# Fitting a nanobody to the helices of YlbF

A helical surface that mixes acidic, basic and oily side chains poses a chemical problem: a binder must cover the oily patches without stranding charges away from water or a partner. Here the surface belongs to the cell fate regulator YlbF from Alicyclobacillus, and the binder is a nanobody. Every structure and every shift in binding below comes from computation, not experiment.

Target sequence: MDRNQLLVQASELADLIAESEEAAAYREAQARLAANREASALLRQFRELREQVGEFQARKVPPLHYRHLLEQADALLSELHRIPDVQSFEMAEKRLNDLLDAVTARLSAAIAEPPQNV

Starting nanobody: QVQLQESGGGVVGPGGSLRLACAFSGRSFNPVIMAWFRQTPGEERDFVAAIGSNGRNLSYGDFVEGRFTITRDNAKNTVNLQMNFLKPEDTADYYCAAEAQVGLLKYKRYWGQGTQVTVSS

Numbering is sequential along each chain, with no antibody scheme. Each mutant is made from, and compared with, the current lead, which is initially the starting nanobody.

## R27I and L104W

Problem. Binder Arg27, in CDR1, grazes target Leu100. Binder Leu104, in CDR3, nestles against the target's Leu33, Leu43 and Phe89. Is this double mutant a predicted gain, loss or neutral change in binding?

Solution. A loss. The mutant finds no reliable binding position and is dropped. Tryptophan may be too bulky for the hydrophobic patch, but the effects of the edits cannot be separated.

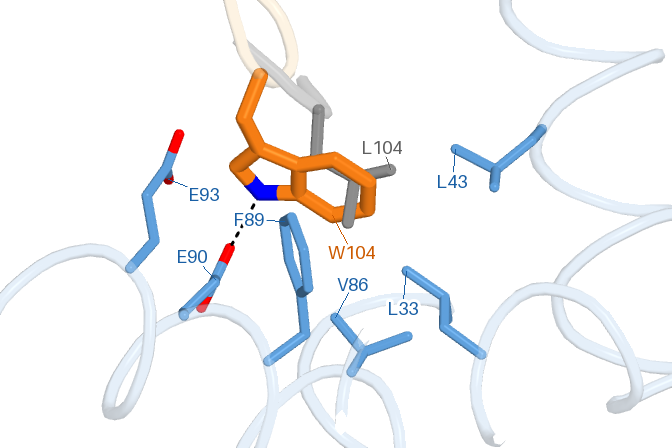
L104W beside target Leu33, Leu43 and Phe89, with the old side chain gray, the new one orange and target residues blue. In every panel, a dashed line is a polar contact in that particular model; a bond that most other predictions lack is treated as absent in the text.

## G103S

Problem. Binder Gly103, in CDR3, only brushes target Glu93. Is G103S predicted to enhance binding?

Solution. Yes, and the edit joins the current lead. Serine makes equally faint contact with Glu93, so contacts do not explain the gain. Replacing flexible glycine may steady the loop.

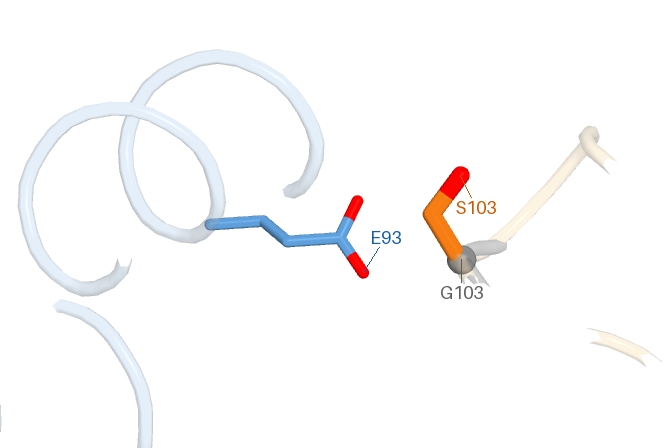
G103S beside target Glu93.

## N57R

Problem. Binder Asn57, in CDR2, hydrogen-bonds to target Glu51. Is N57R expected to be beneficial, detrimental or neutral?

Solution. Beneficial, and it is carried forward. Arg57 forms salt bridges with target Glu48 and Glu51 and lies along Glu51, Gln52 and Glu55. A long, positive side chain appears to suit this acidic stretch, outweighing the loss of binder Ser59's hydrogen bond to target Glu55.

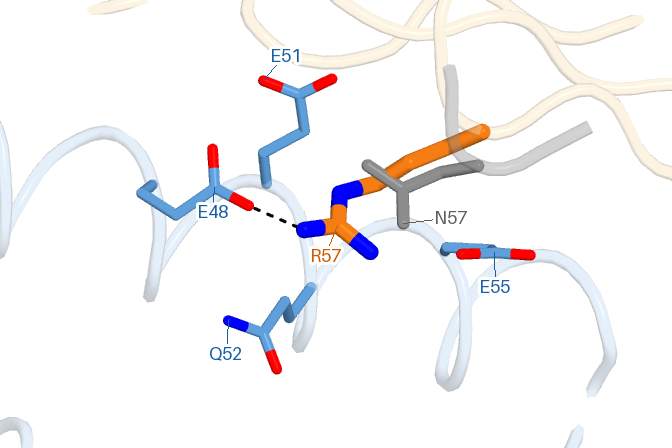
N57R among target Glu48, Glu51, Gln52 and Glu55.

## L104M

Problem. In the current lead, binder Leu104 contacts target Leu33, Leu43 and Phe89, and its backbone hydrogen-bonds to Glu93. Where should L104M rank in predicted binding?

Solution. Below the current lead, so leucine stays. Methionine keeps target Leu43 and Phe89 and reaches Glu90, but loses Leu33 and the hydrogen bond. Branched leucine probably fits this patch more snugly than a slender, flexible chain.

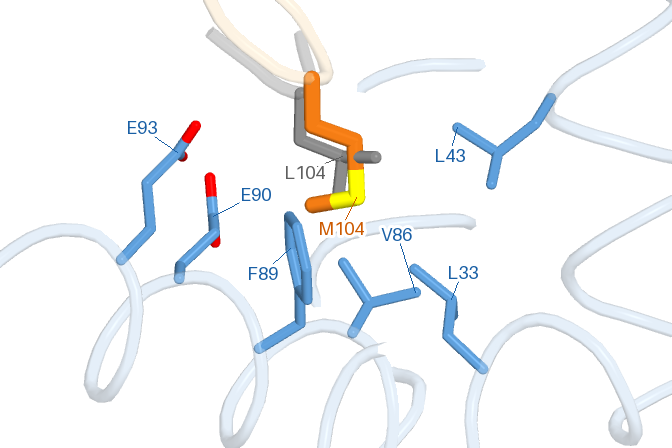
L104M with target Leu33, Leu43, Phe89, Glu90 and Glu93.

## R56Y

Problem. Binder Arg56, in CDR2, makes salt bridges to target Glu48 and Glu51. Does R56Y undermine the current lead's predicted binding?

Solution. No, it keeps pace, and the lead is unchanged. Tyrosine makes no lasting contact with the target, while binder Ser59 regains its hydrogen bond to target Glu55. Arg56 may be dispensable because neighbouring Arg57 already pairs with the same glutamates.

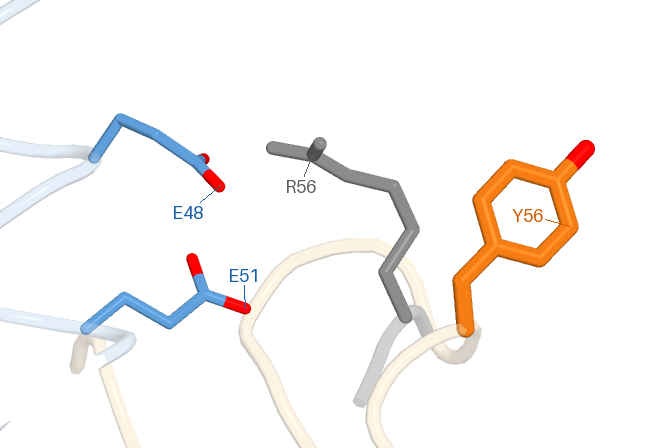
R56Y near target Glu48 and Glu51.

## I33H and R57E

Problem. Binder Ile33, in CDR1, rests on target Glu51, Gly54 and Glu55. Binder Arg57 pairs with target Glu48 and Glu51 and touches Gln52 and Glu55. Is this mutant a predicted gain, loss or neutral change?

Solution. A large loss, with no dependable model of the complex, and neither edit is kept. A glutamate facing glutamates should be repelled, and histidine may fit the helix poorly, but the share of each is unknown.

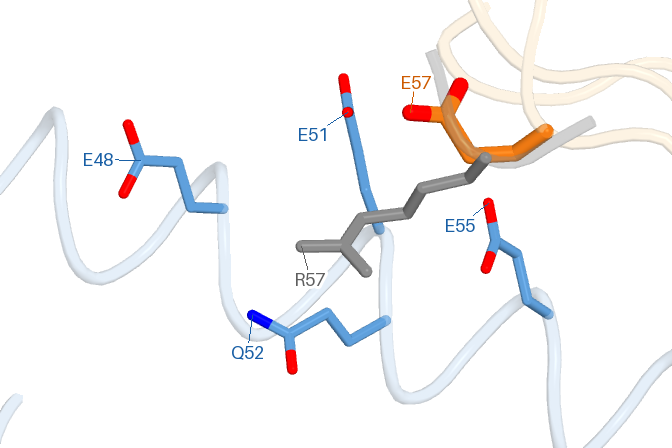
R57E among target Glu48, Glu51, Gln52 and Glu55.

## A50L

Problem. Binder Ala50, in CDR2, just reaches target Ala58. Does A50L enhance modelled binding?

Solution. No, it is about the same, and alanine stays. Leucine meets target Glu55, and binder Glu44 gains a salt bridge to target Lys60. However, binder Ile33 loses target Glu55 and binder Arg56 loses target Glu48. The extra bulk seems merely to trade contacts.

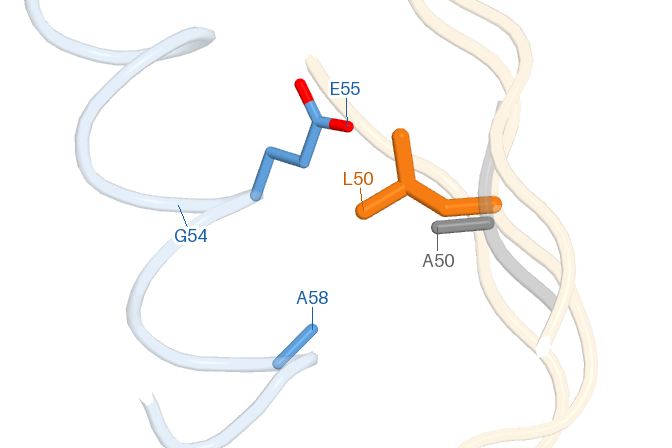
A50L near target Gly54, Glu55 and Ala58.

## S59I

Problem. Binder Ser59, in CDR2, lightly touches target Glu55 and Arg59. Which label fits the prediction for S59I: beneficial, detrimental or neutral?

Solution. Strongly detrimental, so serine stays. Isoleucine contacts both target residues more fully, which does not itself explain the drop. One possibility is that it screens their charges from water while offering no hydrogen bond in return.

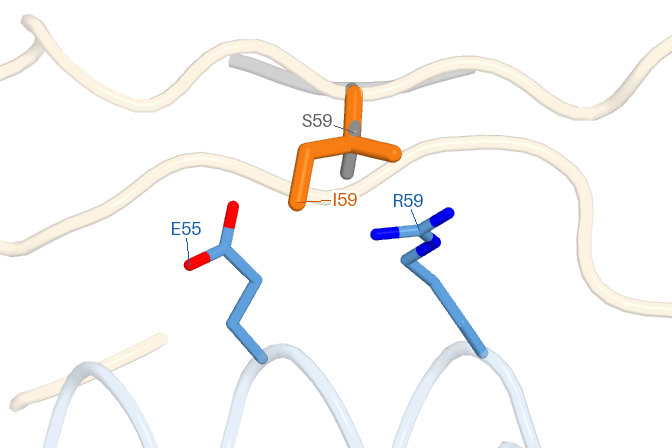
S59I beside target Glu55 and Arg59.

## E99L

Problem. Binder Glu99, in CDR3, forms a salt bridge with target Arg50. How should E99L rank in predicted binding?

Solution. Far below the current lead. No trustworthy complex emerges, and the edit is discarded. Leucine cannot pair with arginine, but the cause may be broader: an oily group could disturb a polar spot that helps shape the loop.

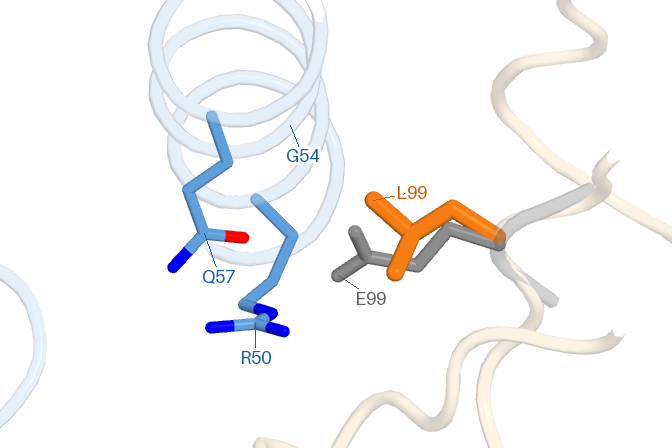
E99L laid onto the earlier design's pose, with target Arg50, Gly54 and Gln57.

## I33F

Problem. Binder Ile33 lies across target Glu51, Gly54 and Glu55. Is I33F expected to undermine the current lead's binding?

Solution. Yes, so isoleucine remains. Phenylalanine touches target Gly54 and Ala58 instead. Binder Glu44 gains a salt bridge to target Lys60, and binder Arg109 a hydrogen bond to the target's Gly54 backbone. Yet binder Arg56 loses its bridge to target Glu48, and binder Arg57 no longer lies against target Glu51. The ring probably shifts CDR2 on the acidic stretch.

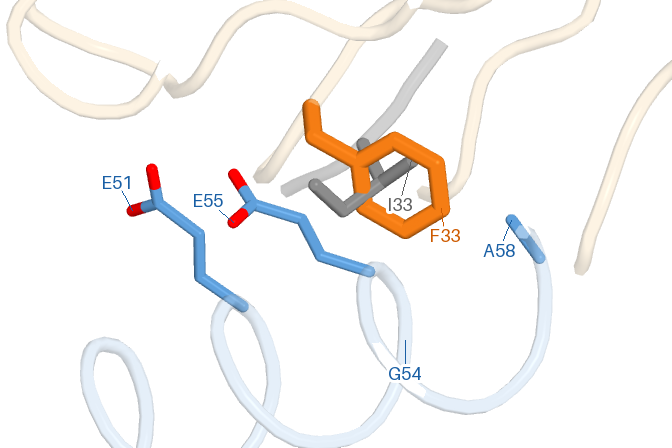
I33F with target Glu51, Gly54, Glu55 and Ala58.

## N30R

Problem. Binder Asn30, in CDR1, hydrogen-bonds to target Arg47 through both backbone and side chain. Is N30R a predicted gain, loss or neutral change?

Solution. Neutral, and it is not adopted. The hydrogen bonds disappear, and the new positive charge sits near that of target Arg47. The contacts do not explain why this costs so little, though a flexible arginine may ease the repulsion by turning toward water.

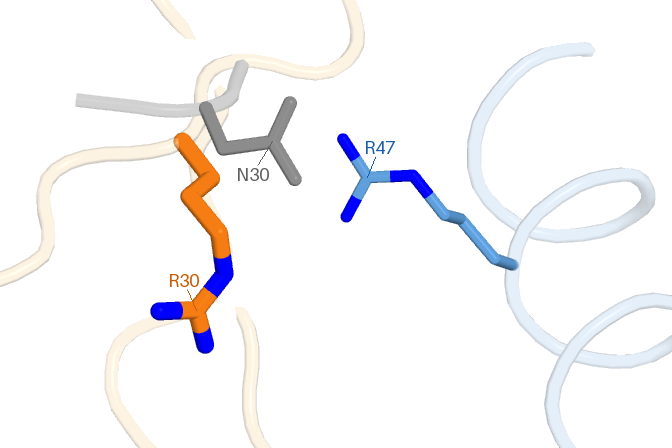
N30R beside target Arg47.

## E99D and S103T

Problem. Binder Glu99 pairs with target Arg50, and binder Ser103 skims target Glu93. Are these CDR3 edits together predicted to enhance binding?

Solution. Yes, and both enter the current lead. Asp99 gives up the salt bridge and only grazes target Gly54, while Thr103 settles against target Glu93. Binder Arg109 now hydrogen-bonds to the target's Gly54 backbone and leans on Ala58. The loop may be better seated, but neither edit can take the credit alone. Since the bridge is expendable here, E99L probably suffers from more than its loss.

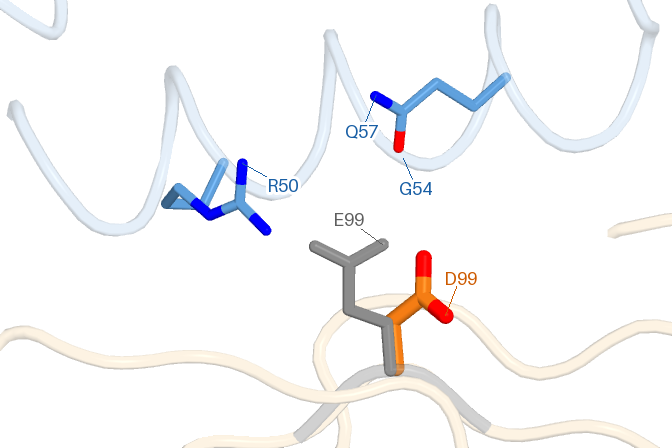
E99D near target Arg50, Gly54 and Gln57.

## R109P

Problem. Binder Arg109, in CDR3, bonds to the backbone of target Gly54 and contacts Ala58. Is R109P expected to be beneficial, detrimental or neutral?

Solution. Severely detrimental. The mutant cannot be placed with confidence, and arginine stays. Proline can neither reach across nor donate a hydrogen bond, and its ring may also distort the base of the loop.

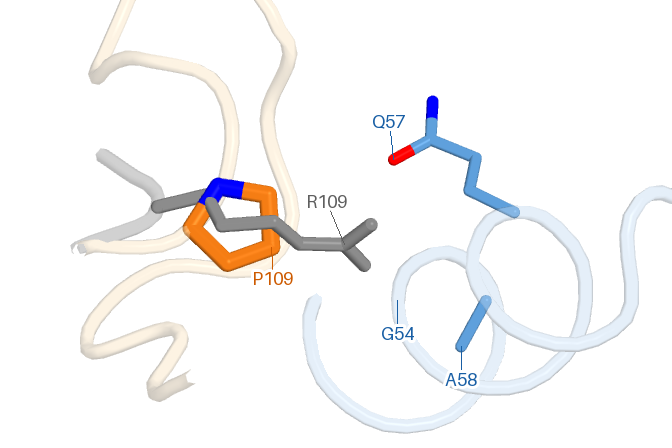
R109P laid onto the earlier design's pose, with target Gly54, Gln57 and Ala58.

## S53N

Problem. Binder Ser53, in CDR2, hydrogen-bonds to target Glu51 through backbone and side chain. Where does S53N rank in modelled binding?

Solution. Level with the current lead, which keeps serine. Asparagine retains only the backbone bond, suggesting that the hydroxyl's bond adds little.

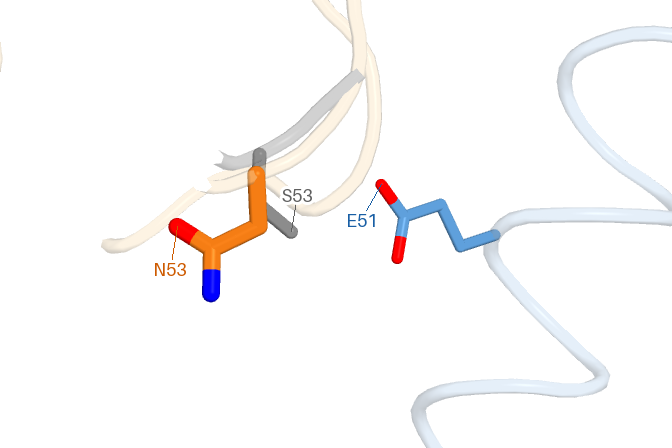
S53N beside target Glu51.

## N30F and R109D

Problem. The backbone of binder Asn30 bonds to target Arg47, while binder Arg109 engages target Gly54 and Ala58. Do these edits undermine predicted binding?

Solution. Yes, and both are set aside. Phe30 lies against target Arg47, which binder Val32 no longer touches, and Asp109 makes no stable contact. Binder Arg27 gains contact with target Leu100 and a salt bridge to target Asp101, and binder Asp99 pairs with target Arg50, evidently without compensating. Losing Arg109's reach is a plausible cause, but Phe30 could contribute too.

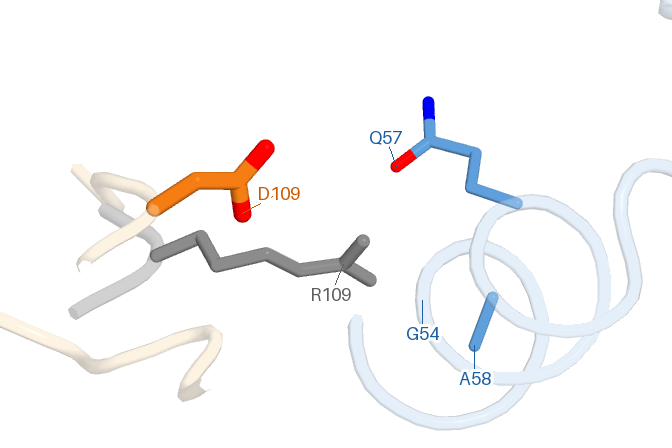
R109D near target Gly54, Gln57 and Ala58.

## L105N

Problem. Binder Leu105, in CDR3, sits among target Phe46, Leu77, Leu80 and His81. Is L105N a predicted gain, loss or neutral change?

Solution. A large loss, leaving no convincing bound arrangement, so leucine is retained. Asparagine is similar in size but polar. Burying its amide in this largely oily pocket probably strips away water without supplying replacement hydrogen bonds.

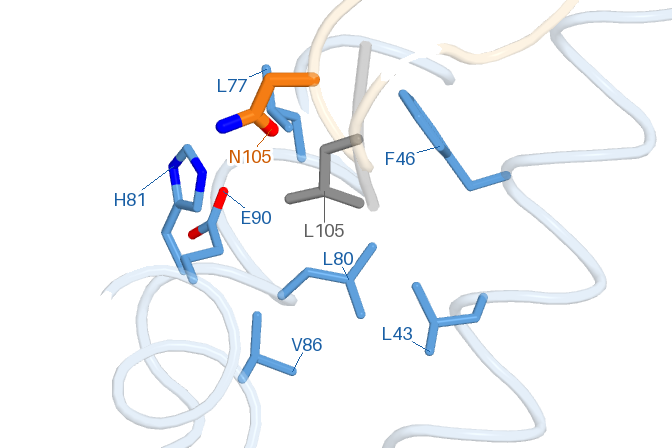
L105N laid onto the earlier design's pose, with target Phe46, Leu77, Leu80 and His81.

## N30R alongside Asp99 and Thr103

Problem. The current lead now carries Asp99 and Thr103, and its Asn30 bonds to target Arg47 through the backbone alone. Is N30R predicted to enhance binding in this setting?

Solution. No, it reduces it, and asparagine stays. Arg30 finds no steady partner. Binder Arg27 picks up target Leu100 and Asp101, but binder Val32 loses target Arg47 and binder Arg109 loses target Ala58. An edit that is neutral in the earlier lead may cost more here because it disturbs Arg109's newer contact.

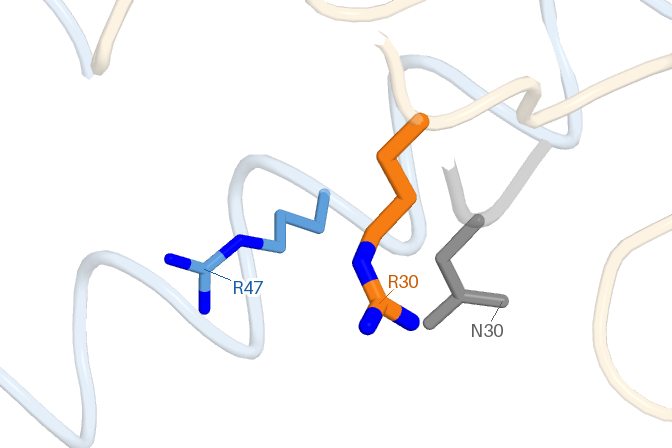
N30R near target Arg47.

## P31E

Problem. Binder Pro31, in CDR1, makes only glancing contact with target Arg47. Is the predicted effect of P31E beneficial, detrimental or neutral?

Solution. Strongly detrimental, so proline remains. Glutamate forms no lasting contact, even with target Arg47. Binder Val32 loses target Arg47 and Glu51, and binder Ile33 loses target Gly54. Proline's rigidity probably holds these neighbours in place.

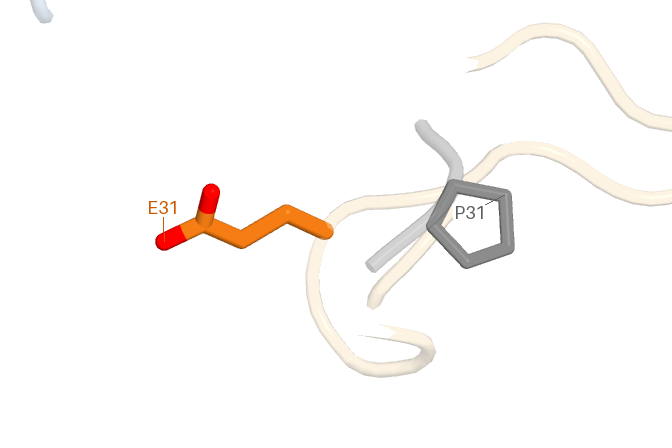
P31E with the old binder laid onto the new pose, where no target residue is close enough to be drawn.

## What this target wants from a binder

The best design carries N57R, E99D and threonine in place of Gly103, reached by way of serine. Its predicted binding is far better than the starting nanobody's, and its interface is modelled with confidence.

Final nanobody: QVQLQESGGGVVGPGGSLRLACAFSGRSFNPVIMAWFRQTPGEERDFVAAIGSNGRRLSYGDFVEGRFTITRDNAKNTVNLQMNFLKPEDTADYYCAADAQVTLLKYKRYWGQGTQVTVSS

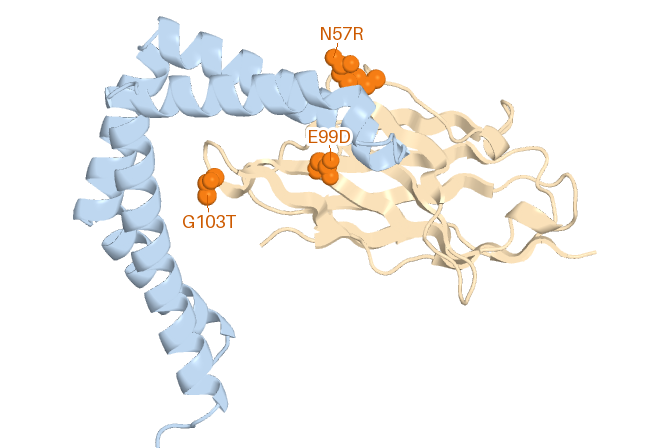
The final complex, with the target pale blue, the binder pale orange and side chains that differ from the start as orange spheres.

The predictions favor leucines at binder positions 104 and 105, the first against target Leu33, Leu43 and Phe89, the second among Phe46, Leu77, Leu80 and His81. Binder Tyr107 covers target Phe46 and Arg50. Around these, the favored CDR3 combines Asp99 and Thr103 with Arg109, which reaches target Gly54 and Ala58.

Along the target's acidic stretch from Glu48 to Glu55, the predictions favor a binder with positive Arg57, aliphatic Ile33 and small, polar Ser59. Binder Asn30 and Val32 meet target Arg47, apparently supported by Pro31. The binder's framework residues Phe37, Arg45 and Phe47, never varied here, cover the target from Ala58 to Lys60.

Binder positions 50, 53 and 56 tolerate the edits tried, without predicted benefit. The predictions argue against a polar residue at 105, methionine at 104, an aromatic ring at 33, oily side chains at 59 or 99, arginine at 30, proline at 109 and glutamate in place of Pro31. Throughout, they favor side chains that match the local chemistry and preserve loop shape over those that simply add contacts.